The target was the mercuric resistance operon regulatory protein from bacteria, possibly a single domain of it. Its site was a mostly helical surface that mixed hydrophobic side chains with acidic and basic ones.

Target sequence: MPRFTIGRLAKAAGVGVETIRFYEKRGLIARPKAIGTYREYSPETVDRIHFIKRAQELGFTLAEILELLSFADTPYADRKAAKQFASQKVEEIREKIADLQRIQESLSYLVEQCSGHGPMEGCPIIEALANRKHHPQSLES

Starting minibinder, 69 residues: SYEEMIERLERQIAEKEAEKDRHQRELAAVPDPGGPRGKELRAMIAQLELQLMALYAALMQARRAYRAQ

Predicted structure:
Amino acid sequence: MPRFTIGRLAKAAGVGVETIRFYEKRGLIARPKAIGTYREYSPETVDRIHFIKRAQELGFTLAEILELLSFADTPYADRKAAKQFASQKVEEIREKIADLQRIQESLSYLVEQCSGHGPMEGCPIIEALANRKHHPQSLES
Amino acid sequence: SYEEMIERLERQIAEKEAEKDRHQRELAAVPDPGGPRGKELRAMIAQLELQLMALYAALMQARRAYRAQ
């Protein structure tokens, strides 16, 4: 089984050493005990980093990834707790989708009101985003 | 055995990674990424990311168990 210094771990996982140190600082991966002048990482740390990267691509926060890893790290993990965590995330995603749909409708309206020409001052999109006097009725002007 | 399980997981990961790479390359070439094909490709990629996340977790656990026996 190969032994991994931090540089070899970075290469195997396809990340920079600074990313590994960031994950260590955030508690996402364990910092191994020093053996003389170096630290030896386990081969499964590569798999763990791949797991973290996939979860980040899916939009999980670092706090959520830490909780996901706690389930993966526990051989006798409570499946009920894991199901409840995943169910809560599904509901959060549903609510976020609803919020984004409302934003999409508002922006679509603003885009329809903007000519796409002239200076940025007076543009309905910029005025609405500046949020100085945001009223849906005033956007028609 | 754990060795057979690890080899199976590694093969599955390699297959899913290759499939994801193919979809990513196709997505990069789509004329309208916001159109129906672009949305379909992104959905397939997201599903593969989820599958890969689960496979890497299983592989991590299998390697730990193999080392501990």

The binder met the site mainly through helix 2, which ran from target E57 and L58, across F51, to E44 and D73. Helix 1 approached target R54. All structures and outcomes were computed, so the rankings reflect predicted interface scores and not measured affinities. Each variant was built on and compared with the baseline, the best design up to that point.

K20M replaced a helix 1 lysine that lay near the like charge of target R54. The variant was level with the baseline by the score and was not kept. Methionine only grazed that arginine, and removing the apparent repulsion brought no evident benefit.

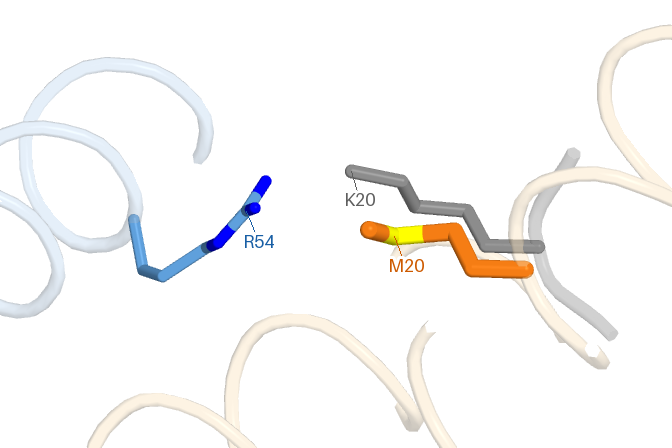
K20M beside target R54, with the old side chain in gray, the new one in orange and target residues in blue. Only one of the repeated predictions is pictured each time, with dashes for its possible hydrogen bonds; only those that persist from model to model count as bonds in the text.

Y56H changed a helix 2 tyrosine that rested against target D47, H50 and F51. By the score it was inferior, and tyrosine stayed. The variant could not be placed with confidence, so its contacts were unknown. The smaller, more polar ring may have covered this patch less well.

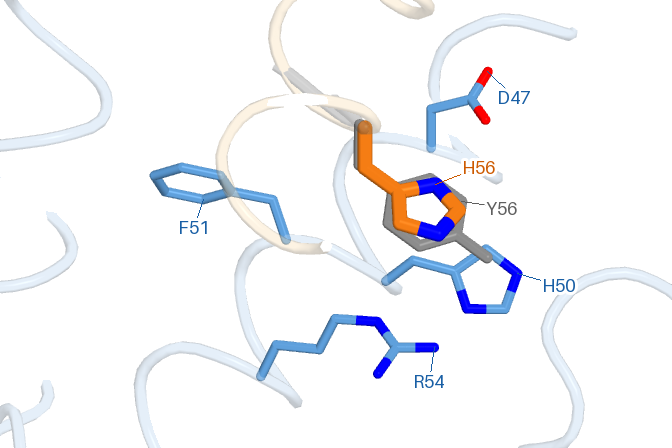
Y56H with target D47, H50, F51 and R54.

Y56R exchanged the same tyrosine, on target D47, H50 and F51, for arginine. This variant was far inferior by the score and was dropped. Again no reliable binding geometry emerged. Arginine could in principle pair with target D47, but a flexible, charged chain was probably a poor substitute for a broad aromatic face.

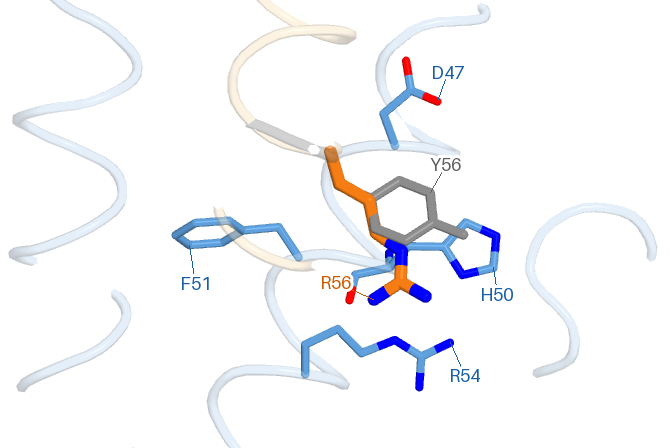
Y56R laid onto the baseline pose, with target D47, H50, F51 and R54.

Q61N shortened a helix 2 glutamine that touched target A72 and hydrogen-bonded to its backbone. The score placed it as far superior, and it became the baseline. Asparagine kept the backbone hydrogen bond and now lay against P75 in a target loop. With one methylene fewer, the amide may have made that bond with a snugger fit and less flexibility to lose.

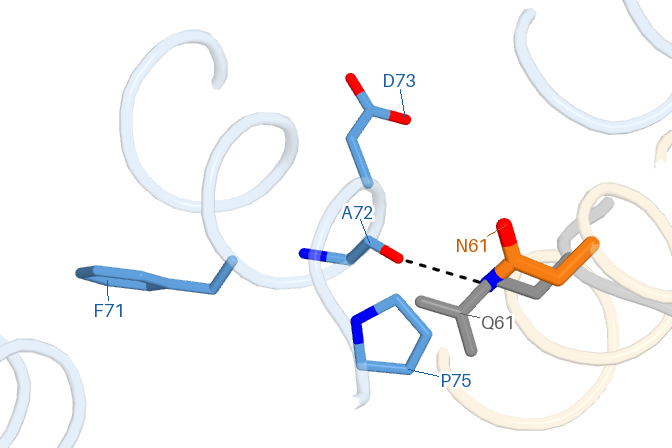
Q61N with target F71, A72, D73 and P75.

R64K altered a helix 2 arginine that contacted target E44, formed a salt bridge with D73 and sat near R48. The score was essentially unchanged, so arginine remained. Lysine reproduced these interactions, and binder R63 gained contact with target P43. Either positive side chain seemed adequate here.

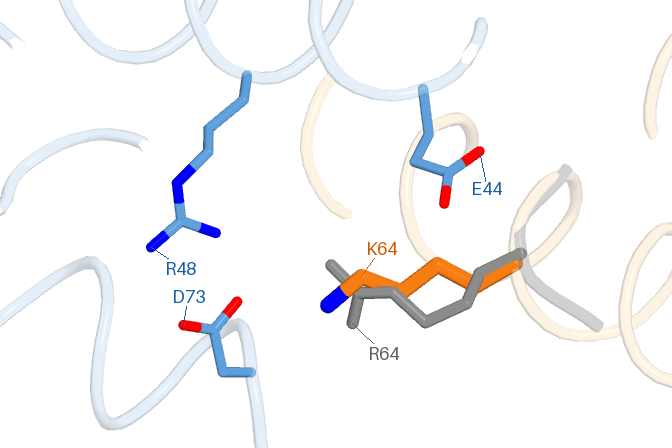
R64K among target E44, R48 and D73.

A46S added a hydroxyl to a helix 2 alanine that only brushed target L58. It tied with the baseline by the score and was not carried forward. Serine was just as marginal a contact, apparently small enough to fit but with little to add.

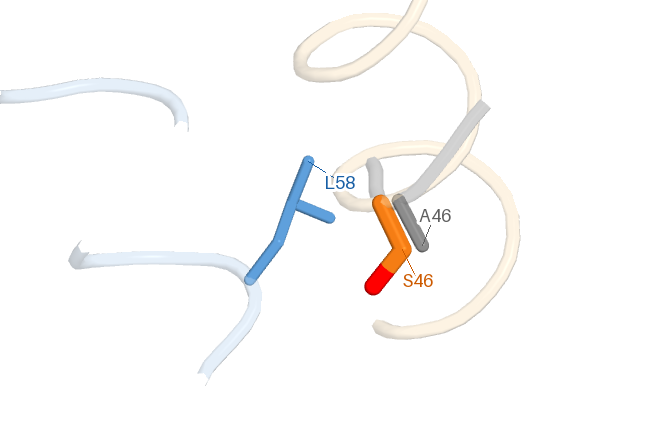
A46S next to target L58.

L50A and R67D were made together in helix 2, where the leucine had leaned on target L58 and the arginine had touched target P43 and paired with E44. The pair proved far inferior by the score and was discarded. Alanine still reached target L58, while aspartate lay against target M1. Binder M53 gained contact with target L58, and binder R64 a salt bridge to target E44. Reduced hydrophobic bulk or an acid near target E44 could each have hurt, but their effects were not separated.

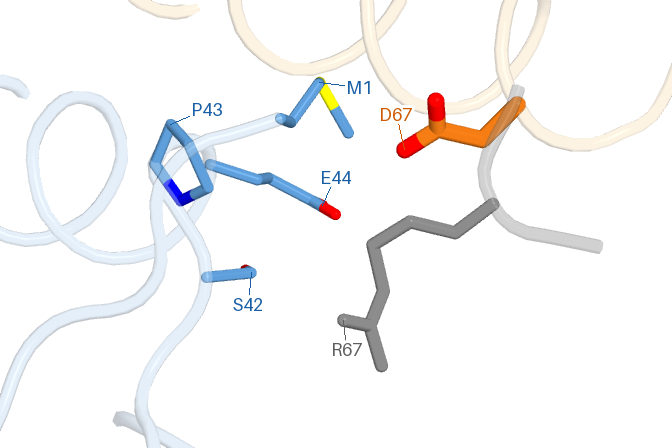
R67D with target M1, S42, P43 and E44.

A46Q put glutamine in place of the alanine at the fringe of target L58. The result was inferior by the score, leaving the baseline as it was. Glutamine hardly engaged that leucine either, although binder M53 now did. The contacts did not explain the decline.

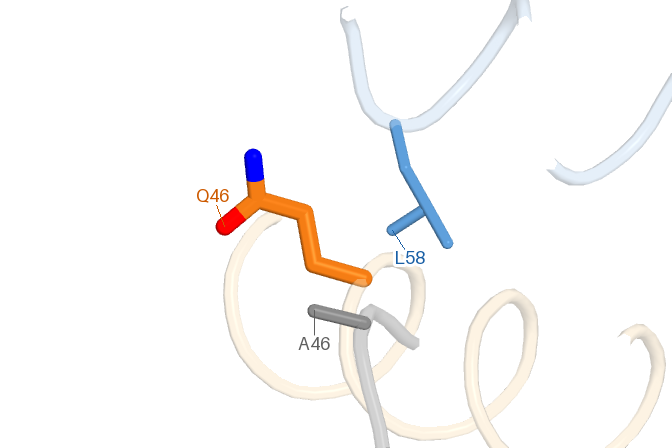
A46Q next to target L58.

Y56T replaced the tyrosine, which in this baseline covered target D47, H50, F51 and R54. By the score the variant was far inferior, and it was set aside. Its placement was too uncertain to assign contacts. Threonine is short and branched, and together with the histidine and arginine results, this suggested a need for a large aromatic ring that histidine partly met.

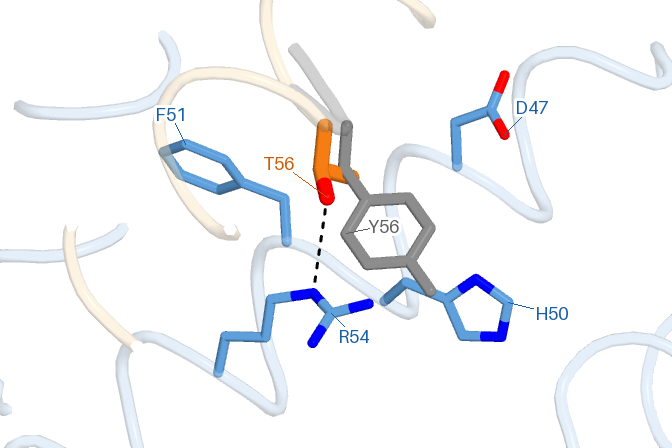
Y56T with target D47, H50, F51 and R54.

K20T removed the helix 1 lysine's charge from the neighborhood of target R54. It came out far inferior by the score, and lysine was retained. Threonine scarcely reached the arginine, while binder E49 now pressed against it. Methionine had removed the same charge harmlessly on an earlier baseline, so threonine's branching and weaker helix preference seemed a likelier cause than charge.

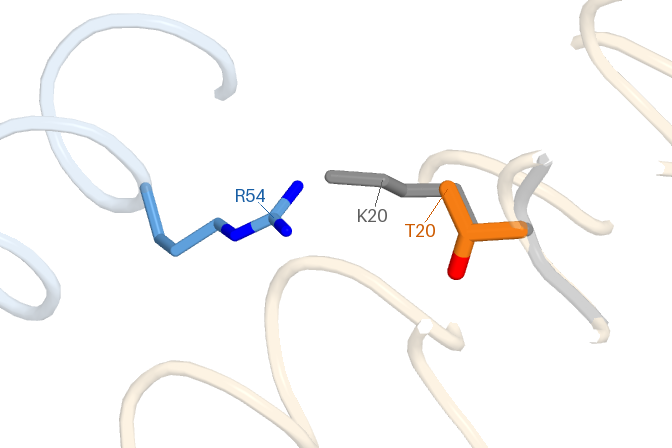
K20T near target R54, with the baseline binder laid onto the new pose.

M53V and R63K were combined in helix 2. The methionine had nestled among target F51, R54 and A55, and the arginine had touched target E44 and formed a salt bridge with D47. This combination was far inferior by the score and was not kept. No dependable pose was obtained. Valine may have lacked the reach for the hydrophobic center, or lysine may have paired less well with the acid, but neither could be singled out.

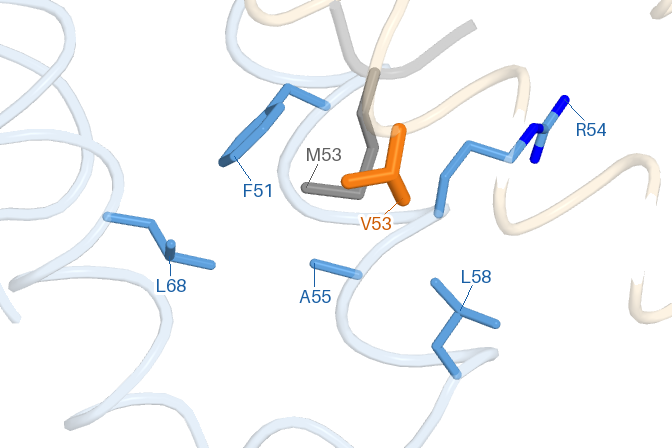
M53V with target F51, R54, A55, L58 and L68.

K39R and L50F changed a helix 2 lysine with no persistent target contact and the leucine resting on target L58. The variant was superior by the score, and both substitutions entered the baseline. Arginine still made no lasting contact, whereas phenylalanine spanned target L58 and F60. Binder R64 also gained a salt bridge to target E44. Wider hydrophobic coverage by the ring was a plausible reason, although L50F was never tested alone.

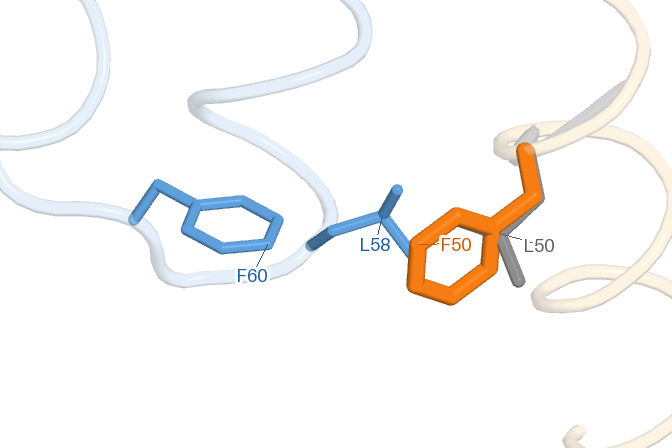
L50F with target L58 and F60.

N61K and R63F replaced the asparagine that bonded to the backbone of target A72 and touched P75, and the arginine that lay on target P43 and E44 and paired with D47. Together they were far inferior by the score, and neither was adopted. The model offered no trustworthy placement. Losing the compact amide, the salt bridge or both could have been responsible.

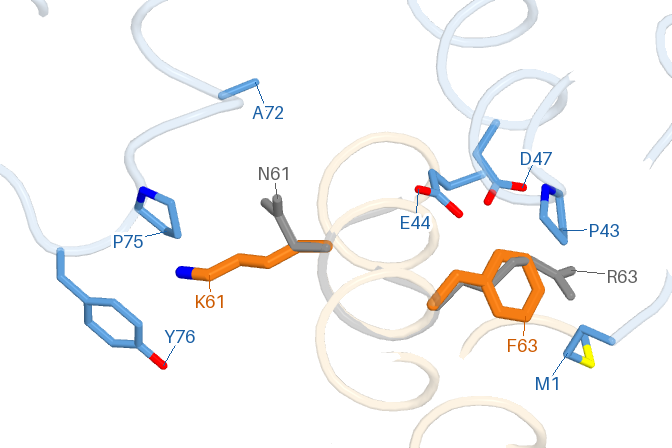
R63F and N61K laid onto the baseline pose, with target residues including E44, D47, A72 and P75.

R64K was tried on the current baseline, where the arginine formed salt bridges with target E44 and D73, close to R48. The score did not meaningfully separate the two designs, and arginine stayed. Lysine kept only a packing contact with target E44, which suggested that these salt bridges contributed little.

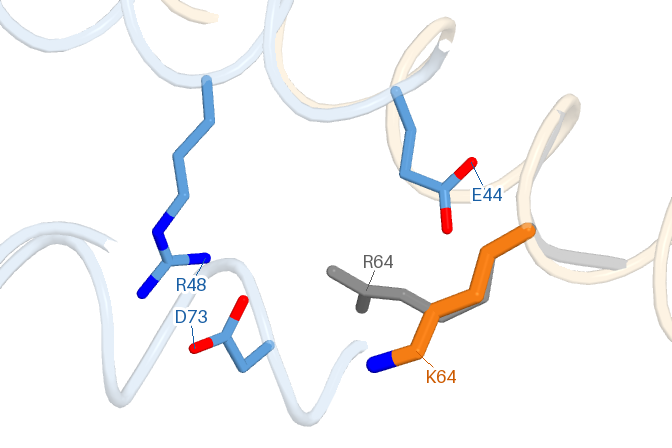
R64K with target E44, R48 and D73.

Y66L changed a tyrosine near the end of helix 2 that had no consistent contact with the target. It was on a par with the baseline by the score and was not retained. Leucine made no stable contact either, as expected for a position outside the interface.

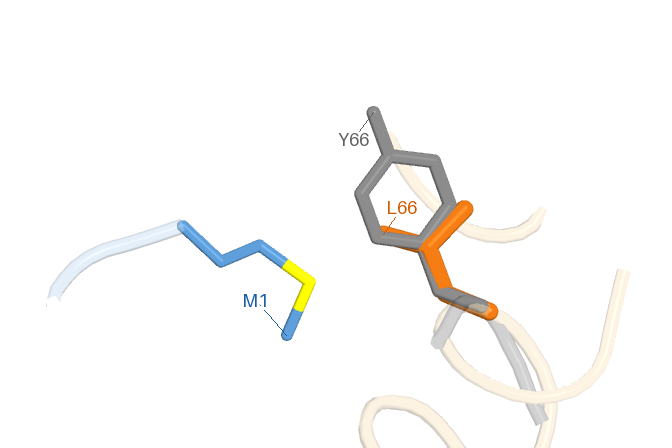
Y66L with target M1.

E49K reversed the charge of a helix 2 glutamate that paired with target R54 and lay against L58 and the similarly charged E57. The score ranked it far inferior, so the baseline held. The binder shifted, with the new lysine bonding to the backbone of target L58 and touching L58 and F60. Binder K20 left target R54 for L58, and binder M53 gained target L58 and F60. Meanwhile binder F50 lost target L58, and binder L52 lost target R54. Repulsion from that arginine may have driven the rearrangement.

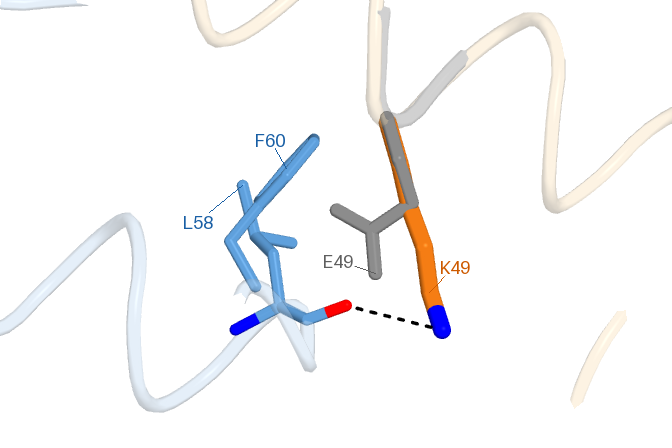
E49K with target L58 and F60, the baseline binder laid onto the new pose.

N61F and R67F put aromatic rings in place of the asparagine at target A72 and P75 and the arginine paired with target E44. The variant was far inferior by the score and went no further. Binder F61 touched target A72 without the hydrogen bond, and binder F67 lay on target M1 and P43 without the salt bridge. Elsewhere, binder M53 gained target L58 and F60, and binder R64 bonded to the target A72 backbone, but binder F50 lost target F60 and binder Y56 lost target R54. The new contacts apparently did not repay the losses, though each substitution's share was unknown.

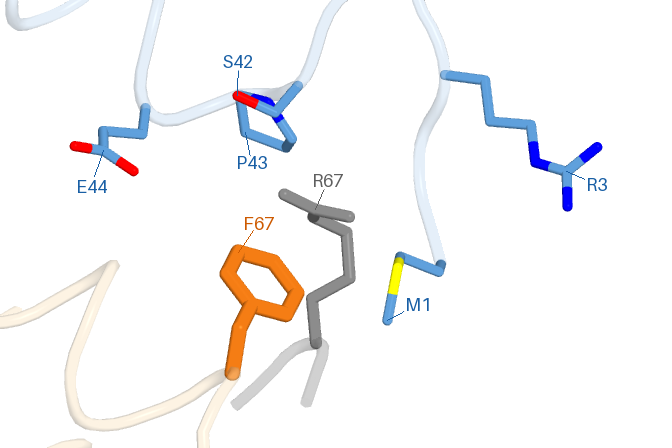
R67F with target M1, R3, S42, P43 and E44.

Y66F and R67V altered the tyrosine outside the interface and the arginine bridging to target E44. By the score this pair was far inferior, and it was left behind. Both new side chains, along with binder R63, contacted target M1. Loss of the salt bridge was a likely cause, common to all variants at position 67, although each also carried another substitution.

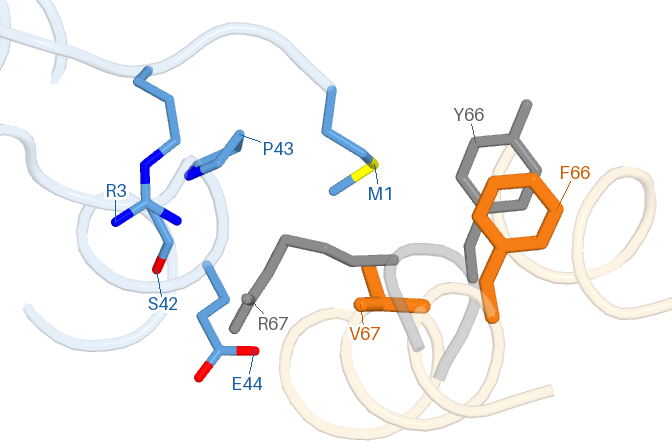
R67V and Y66F with target M1, R3, S42, P43 and E44.

E49L placed leucine where glutamate had paired with target R54 while lying against E57 and L58. It was superior by the score and became the baseline. Leucine fitted against all three target residues, binder K20 gained a salt bridge to target E57, and binder R64 lost its packing against target E44. A neutral side chain probably relieved repulsion from target E57 without opposing R54 as lysine would, and it suited the nonpolar portions of both.

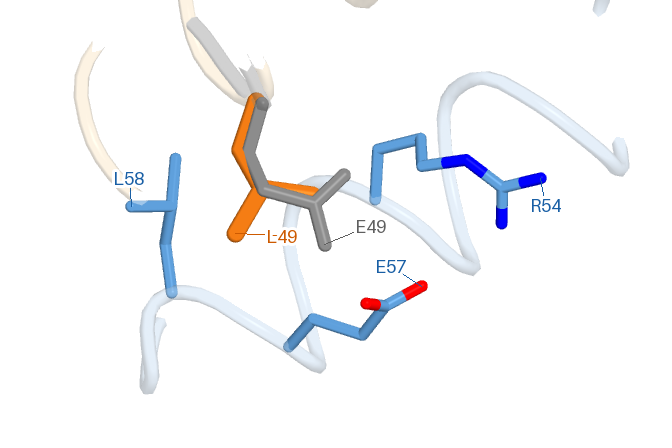
E49L with target R54, E57 and L58.

The best design overall carried K39R, E49L, L50F and Q61N, and was far superior to the start by the score, with a confidently predicted interface.

Final sequence: SYEEMIERLERQIAEKEAEKDRHQRELAAVPDPGGPRGRELRAMIAQLLFQLMALYAALMNARRAYRAQ

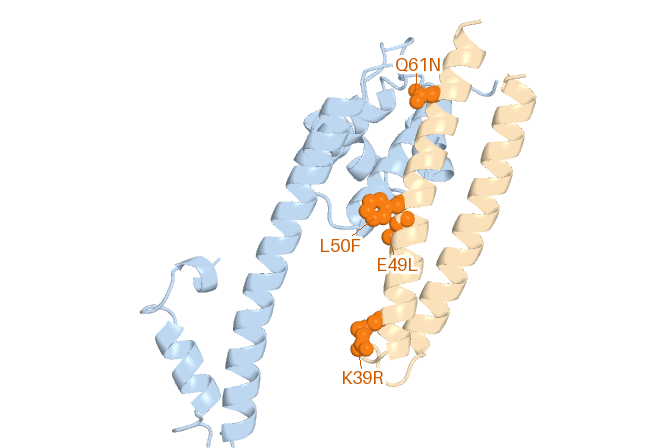
The final complex, with the target in pale blue, the binder in pale orange and side chains that differ from the start as orange spheres.

The predictions favored a binder helix with a hydrophobic stretch followed by specific polar contacts. Binder L49, F50, L52 and M53 covered the target from F51 to F60, and position 56 did best with a large aromatic ring over target D47, H50 and F51. The clearest single gain came from a short amide at position 61, bonded to the target A72 backbone. Binder R63 and R67 complemented target D47 and E44, although the evidence for them, as for positions 50 and 53, came only from paired substitutions. Binder E17, L52, A57, L59 and M60 made contacts but were never varied.

The predictions tolerated lysine at binder position 64, leucine at 66, methionine at 20 and serine at 46. They disfavored replacing Y56, and placing lysine at 49, threonine at 20 or glutamine at 46. They also went against variants that gave up the amide at 61 or the positive charge at 67, even where new hydrophobic contacts appeared.